# Fitting a nanobody to a DUF2258 protein

A binder at this site has to satisfy several kinds of chemistry at once: a strand with exposed backbone, a loop mixing hydroxyl groups with greasy side chains, and a helix carrying both kinds of charge. Each polar group it covers loses water and needs a new partner. The target is a DUF2258 domain-containing protein from unclassified Candidatus Hadarchaeia, possibly just one domain of it.

Target sequence: MDITEFIGRSVNAPKFLGTLERQGWFVSYTILLAEKHVEDPEGKRIVVAVVLLGDYLWNIQTIRFEEVVYGAERTRRKKLENPPPEIAEKILEEIKHAFERAKELPDHIKKRLEEFKAQTATEAGSF

Starting nanobody (VHH): QVQLQESGGGLVQAGGSLRLSCAASGRTSSIREMGWFRKAPGKEREFVAAINLRGSLTYYADSVKGRFAFSRDNAKNTVYLQMNSLKPEDTAVYYCVAVVLGDDYDDFFLGPRYWGQGTQVTVSS

All structures and binding effects here are computational predictions, with no experiments behind them. Numbering runs sequentially along each chain rather than following an antibody scheme. Every mutation is in the nanobody, and each variant is compared with the parent sequence, the best design so far. Mutations carry forward only when the variant is predicted to beat it.

## CDR2 and CDR3 around the target's strand and loop

Q: True or false: the G55S variant is predicted to outperform the parent sequence in binding the target.

A: True, and it becomes the new parent. Neither glycine nor serine at this CDR2 position makes steady contact with the target. Elsewhere, binder F108 gains packing against target G18, while binder Y59 loses a hydrogen bond to the backbone of target F26. Serine may restrict a flexible loop, but the contacts offer no direct explanation.

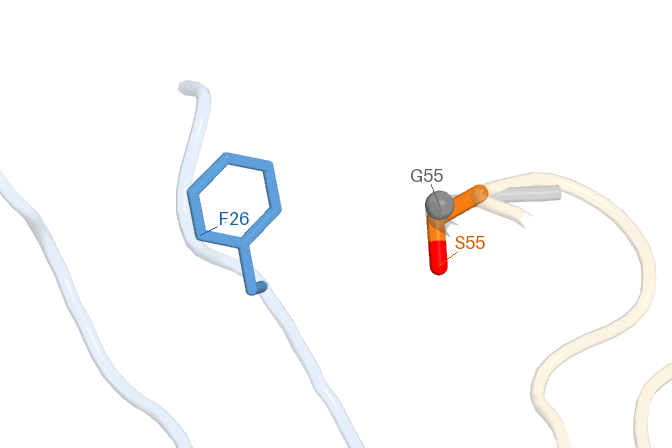
G55S near target F26, with the old side chain in gray, the new one in orange and target residues in blue. Each close-up shows one of several predicted models, with close polar atoms joined by dashes; some don't hold up in repeat predictions, and the text doesn't count them.

Q: In predicted binding, is L101F an improvement or a regression?

A: A regression. The CDR3 leucine rests against target Y29, and phenylalanine keeps that contact while also reaching target P14. The extra contact does not pay off, perhaps because the rigid ring fits this space less comfortably.

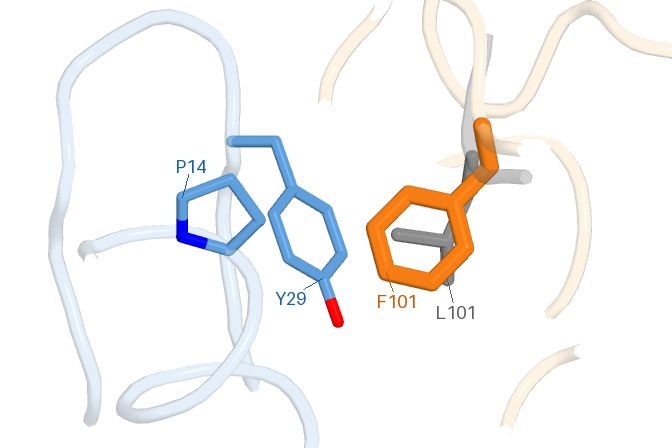
L101F with target P14 and Y29.

Q: Is Y59S predicted to strengthen or weaken binding?

A: Weaken it. The CDR2 tyrosine lies across target V27, S28, I31 and L33, whereas serine only grazes S28 and I31. Binder R32 gains a hydrogen bond to target Y29, but that apparently cannot replace a broad ring covering a largely hydrophobic patch.

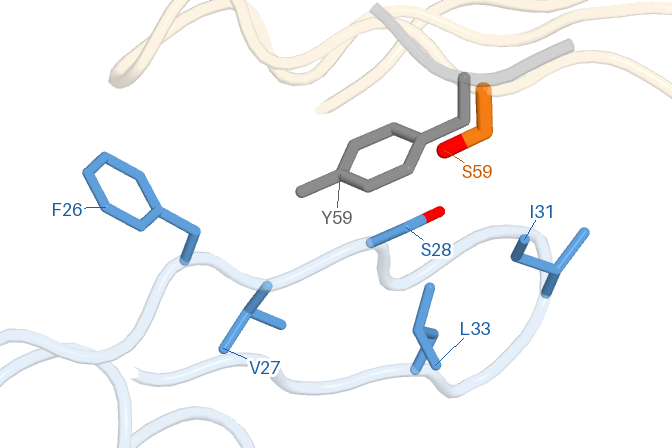
Y59S with target F26, V27, S28, I31 and L33.

Q: Would D106Q be expected to raise or lower binding?

A: Neither; it would likely stay about the same. In CDR3, D106 hydrogen-bonds to target K15 through its backbone, while glutamine just brushes target R22. Neighboring binder D107 gains a salt bridge to target R101, so these peripheral polar contacts may be interchangeable.

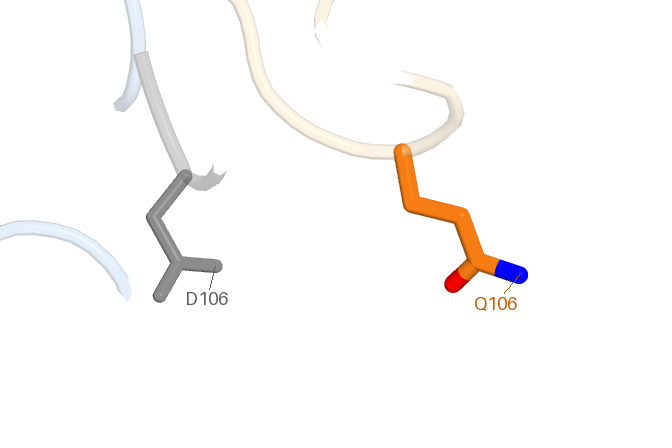
D106Q, with the old binder laid onto the new pose and no target residue close enough to be drawn.

Q: Do the predictions put Y59L ahead of the parent sequence?

A: No, it is a step backward. Leucine packs against target I31 but gives up tyrosine's contacts with V27, S28 and L33. Hydrophobicity alone seems insufficient here, and the reach and flat shape of the ring probably matter.

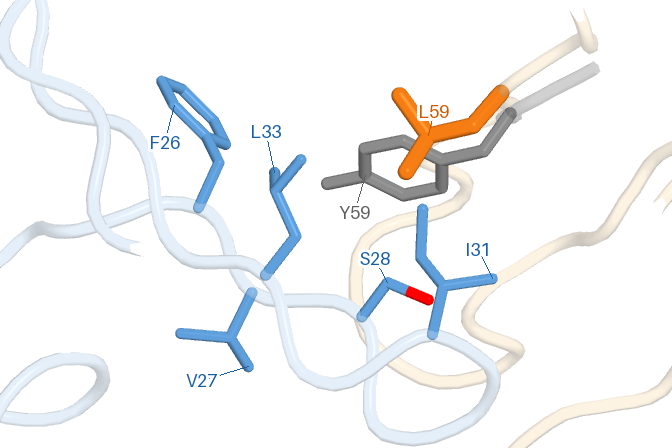
Y59L with target F26, V27, S28, I31 and L33.

## The target's strand edge and K15

Q: Is the variant combining A50E and L57Y a predicted improvement?

A: No, it is on par. In CDR2, E50 keeps alanine's packing on target T30 and adds a hydrogen bond to target S28. Y57 keeps leucine's contact with target F26, packs on H37, and hydrogen-bonds to E35, H37 and R77.

The pose also shifts. Binder Y105 reaches target G18, and binder L110 reaches target A13 and L32. Meanwhile, binder E33 loses its hydrogen bond to target S28, Y59 leaves target V27, and F108 leaves target G18. Gains and losses may cancel, and the two mutations cannot be judged separately.

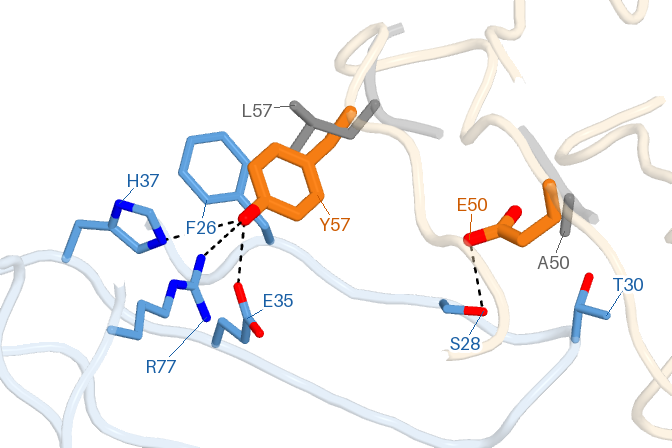
A50E and L57Y with target F26, S28, T30, E35, H37 and R77.

Q: True or false: N52P is expected to bind better than the parent sequence.

A: False, it is expected to do far worse. The CDR2 asparagine hydrogen-bonds to target E21 and the backbone of target V27. Proline packs on target S28 but makes neither bond, and it may also distort the loop. Binder Y59 loses target V27 too. New contacts from binder L57 to target E35 and binder D106 to target R101 do not make up the difference.

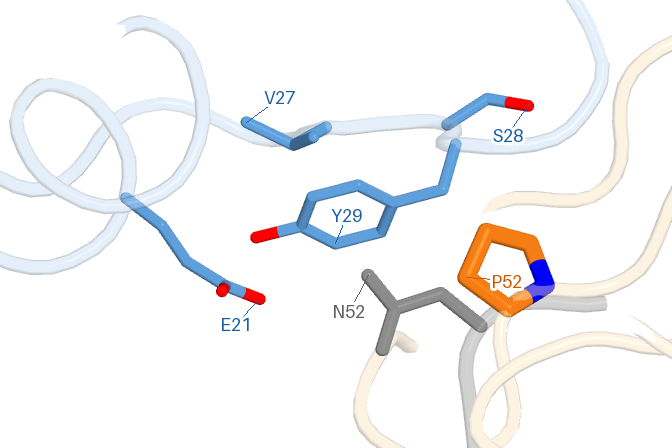
N52P with target E21, V27, S28 and Y29.

Q: Does D107E come out as an improvement or a regression in modelled binding?

A: Neither; it performs on par. The aspartate only skims target K15 in this parent, and the longer glutamate finds no steady partner. There seems to be little here to lose.

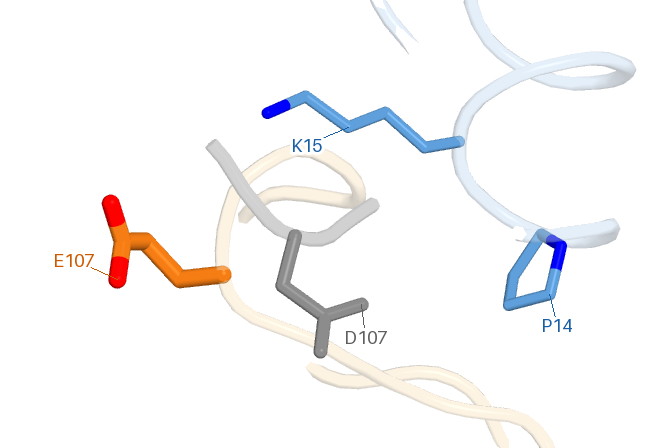
D107E with target P14 and K15.

Q: Is L57A predicted to strengthen or weaken binding?

A: Strengthen it, so A57 joins S55 in the parent sequence. Leucine packs against target F26, while alanine hardly reaches it. That packing is evidently dispensable in the model, but the contacts do not explain why removing it helps.

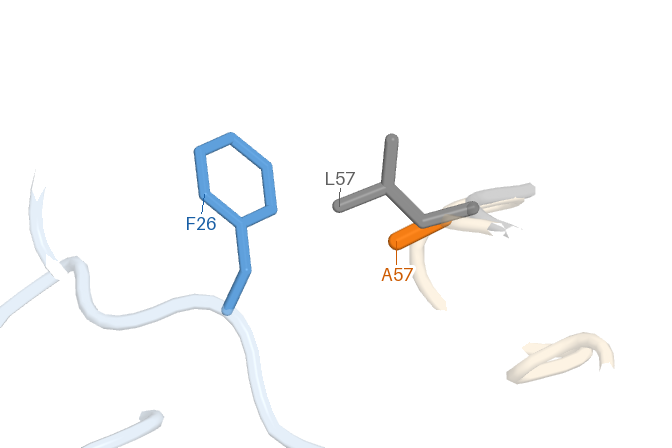
L57A with target F26.

Q: Would N52Y be expected to raise or lower binding?

A: Lower it sharply, and the variant has no reliable modelled pose. The mutation removes the small amide that links target E21 to the V27 backbone. Since proline also fares badly, the position probably needs a compact side chain able to make both hydrogen bonds.

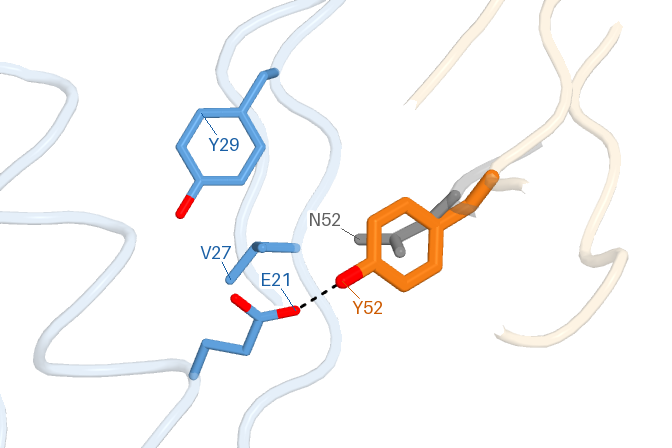
N52Y with target E21, V27 and Y29.

Q: Do the predictions favor Y59D over the parent sequence?

A: No, it is a large step backward, with no dependable pose. In this parent, tyrosine covers target V27, S28, I31 and L33 and hydrogen-bonds to the V27 backbone. Like serine and leucine, aspartate lacks the ring. It would also put a charge against hydrophobic surface, which may explain the steeper fall.

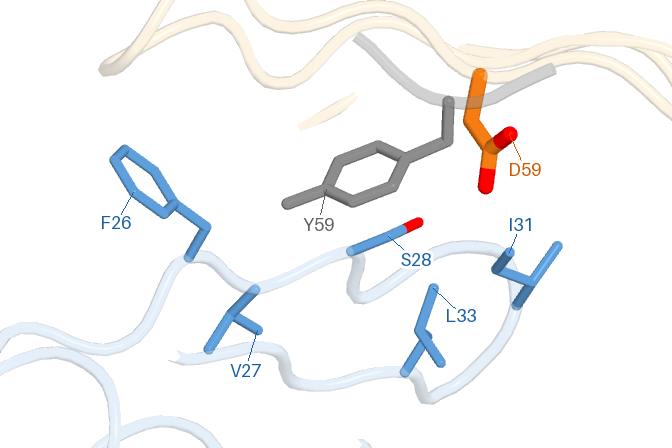
Y59D with target F26, V27, S28, I31 and L33.

## The target's T30 loop and P14 helix

Q: Is the variant combining E33M and F108I a predicted improvement?

A: No, it is far worse, and its placement on the target is uncertain. In CDR1, E33 packs on target S28 and Y29 and hydrogen-bonds to the S28 and T30 side chains and the Y29 and T30 backbone. In CDR3, F108 lies against target P14 and G18. Methionine cannot reproduce that polar network, and isoleucine lacks the flat ring, but either or both could be responsible.

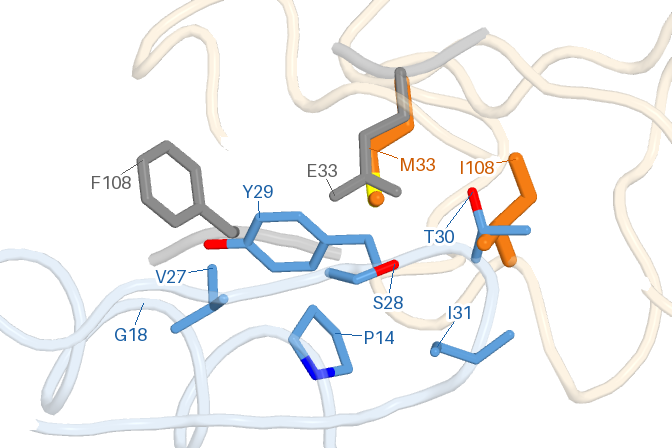
E33M and F108I, with the variant laid onto the earlier design's pose beside target P14, G18 and V27 through I31.

Q: True or false: D107N together with L110F is predicted to outperform the parent sequence.

A: True, and both mutations carry forward. D107 packs and forms a salt bridge with target K15 in this parent, while asparagine makes only glancing contact. At 110, leucine touches target P14 and W58, and phenylalanine extends this to Y29 and L32. Binder Y59 loses target I31. Fuller hydrophobic packing is a plausible explanation, though this variant alone cannot divide the credit.

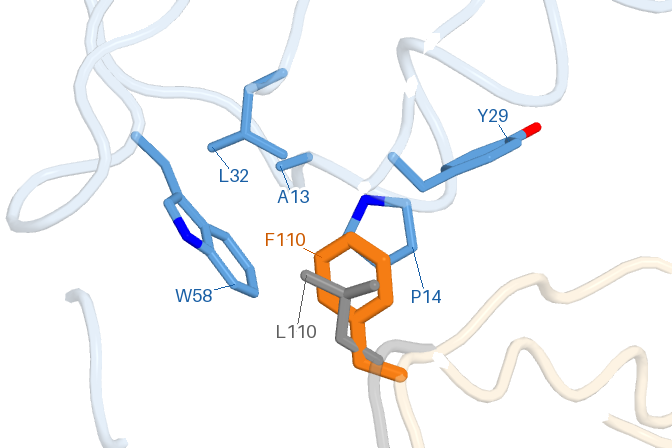
L110F with target A13, P14, Y29, L32 and W58.

Q: In predicted binding, is A57Y with N107D an improvement or a regression?

A: Neither; the two designs are level. Where alanine hardly meets target F26, tyrosine packs on F26 and E35 and hydrogen-bonds to E35. D107 recovers its packing and salt bridge with target K15, and binder Y59 gains a hydrogen bond to the target F26 backbone. The new polar contacts may only repay the cost of displacing water.

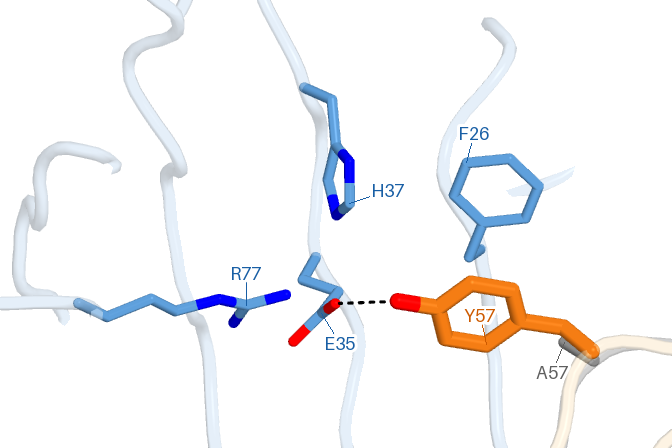
A57Y with target F26, E35, H37 and R77.

Q: Is V99T predicted to strengthen or weaken binding?

A: Weaken it. The CDR3 valine packs on target Y29 and T30. Threonine, nearly the same shape, keeps Y29 but trades the T30 packing for a hydrogen bond. A methyl group seems to suit this spot better than a hydroxyl that must shed water.

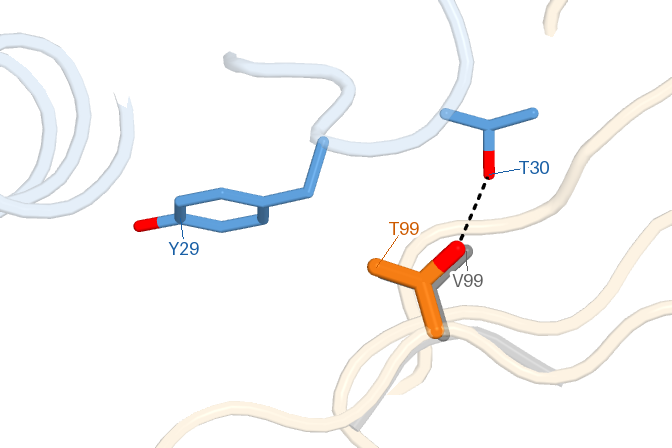
V99T with target Y29 and T30.

Q: Would N107D alone be expected to raise or lower binding?

A: Neither, most likely. Aspartate turns a faint contact with target K15 into a salt bridge, with no clear benefit. This points to L110F as the source of the earlier paired gain.

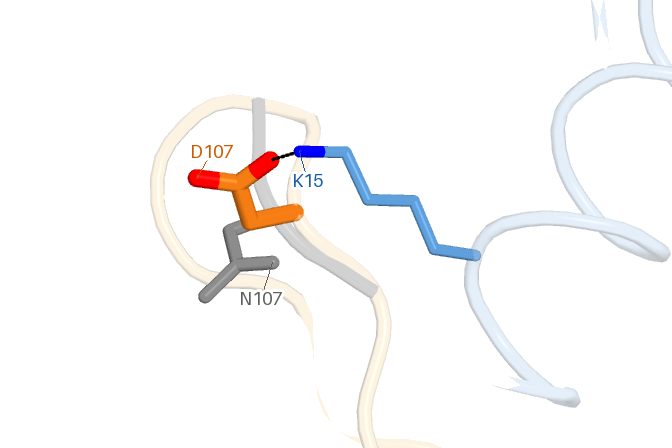
N107D with target K15.

Q: Do the predictions put F110Y ahead of the parent sequence?

A: No, it falls behind. Tyrosine keeps target P14 and W58 but loses Y29 and L32, and binder V99 comes off target T30. Binder R32 gains a hydrogen bond to target Y29, Y59 regains target I31, and R113 forms a salt bridge with target D55, yet these do not compensate. The added hydroxyl probably keeps the ring from settling into its hydrophobic pocket.

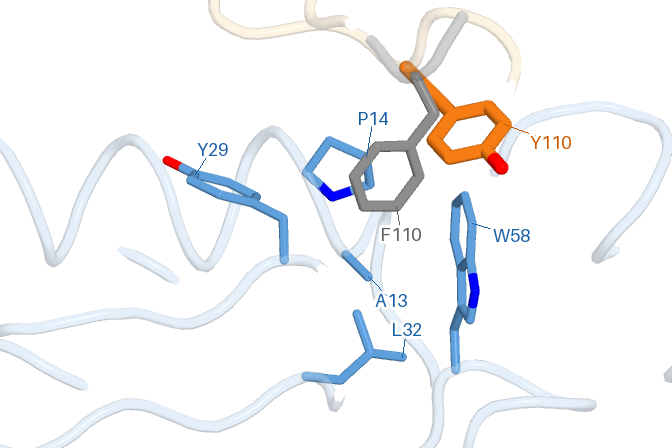
F110Y with target A13, P14, Y29, L32 and W58.

Q: Is F110L a predicted improvement over the parent sequence?

A: No, it is a step backward. Leucine touches target P14, Y29 and W58 but falls short of L32. Both replacements lose L32, suggesting that phenylalanine has the right combination of reach and nonpolar character.

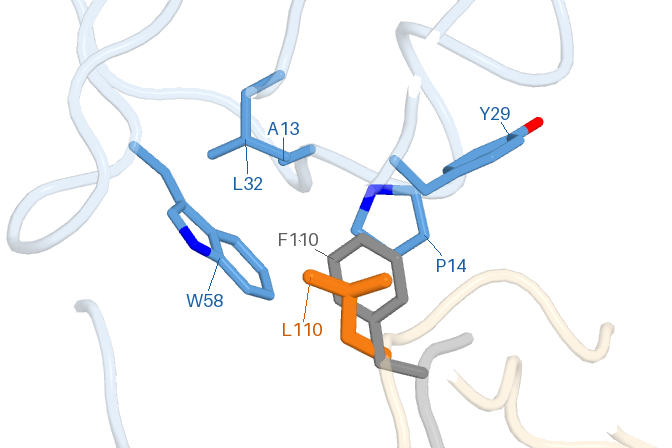
F110L with target A13, P14, Y29, L32 and W58.

## The whole interface

The best design carries G55S, L57A, D107N and L110F. Its predicted binding is far better than that of the starting nanobody, and its interface is modelled with confidence.

Final sequence: QVQLQESGGGLVQAGGSLRLSCAASGRTSSIREMGWFRKAPGKEREFVAAINLRSSATYYADSVKGRFAFSRDNAKNTVYLQMNSLKPEDTAVYYCVAVVLGDDYDNFFFGPRYWGQGTQVTVSS

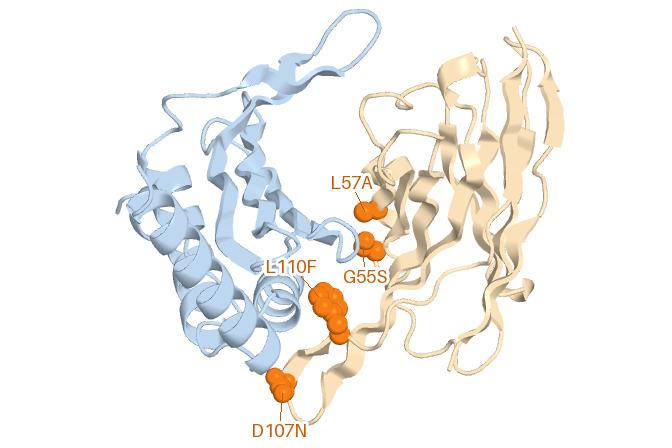
The final complex, with the target in pale blue, the binder in pale orange and side chains that differ from the start as orange spheres.

The predictions favor a binder that surrounds the target's Y29–T30 loop and sets an aromatic ring on each side. Binder F110 fits among target P14, Y29, L32 and W58, while binder Y59 covers target V27, S28 and L33. Between them, the nonpolar V99 and L101 are preferred to the threonine and phenylalanine tried in their places.

The favored polar anchor is binder N52, linking target E21 to the V27 backbone. The hydrogen-bonding E33 and aromatic F108 also look worth keeping, though they are tested only as a pair. Binder R32, F37, F47 and R113 contribute contacts but remain untested.

At the margins, the predictions favor serine at binder 55 and alanine over leucine at 57, with tyrosine at 57 apparently tolerated. They are largely indifferent to charge at 106 and 107. They argue against removing the ring at 59, replacing the amide at 52 with proline or a bulky aromatic, shrinking 110, and adding a hydroxyl at 99 or 110.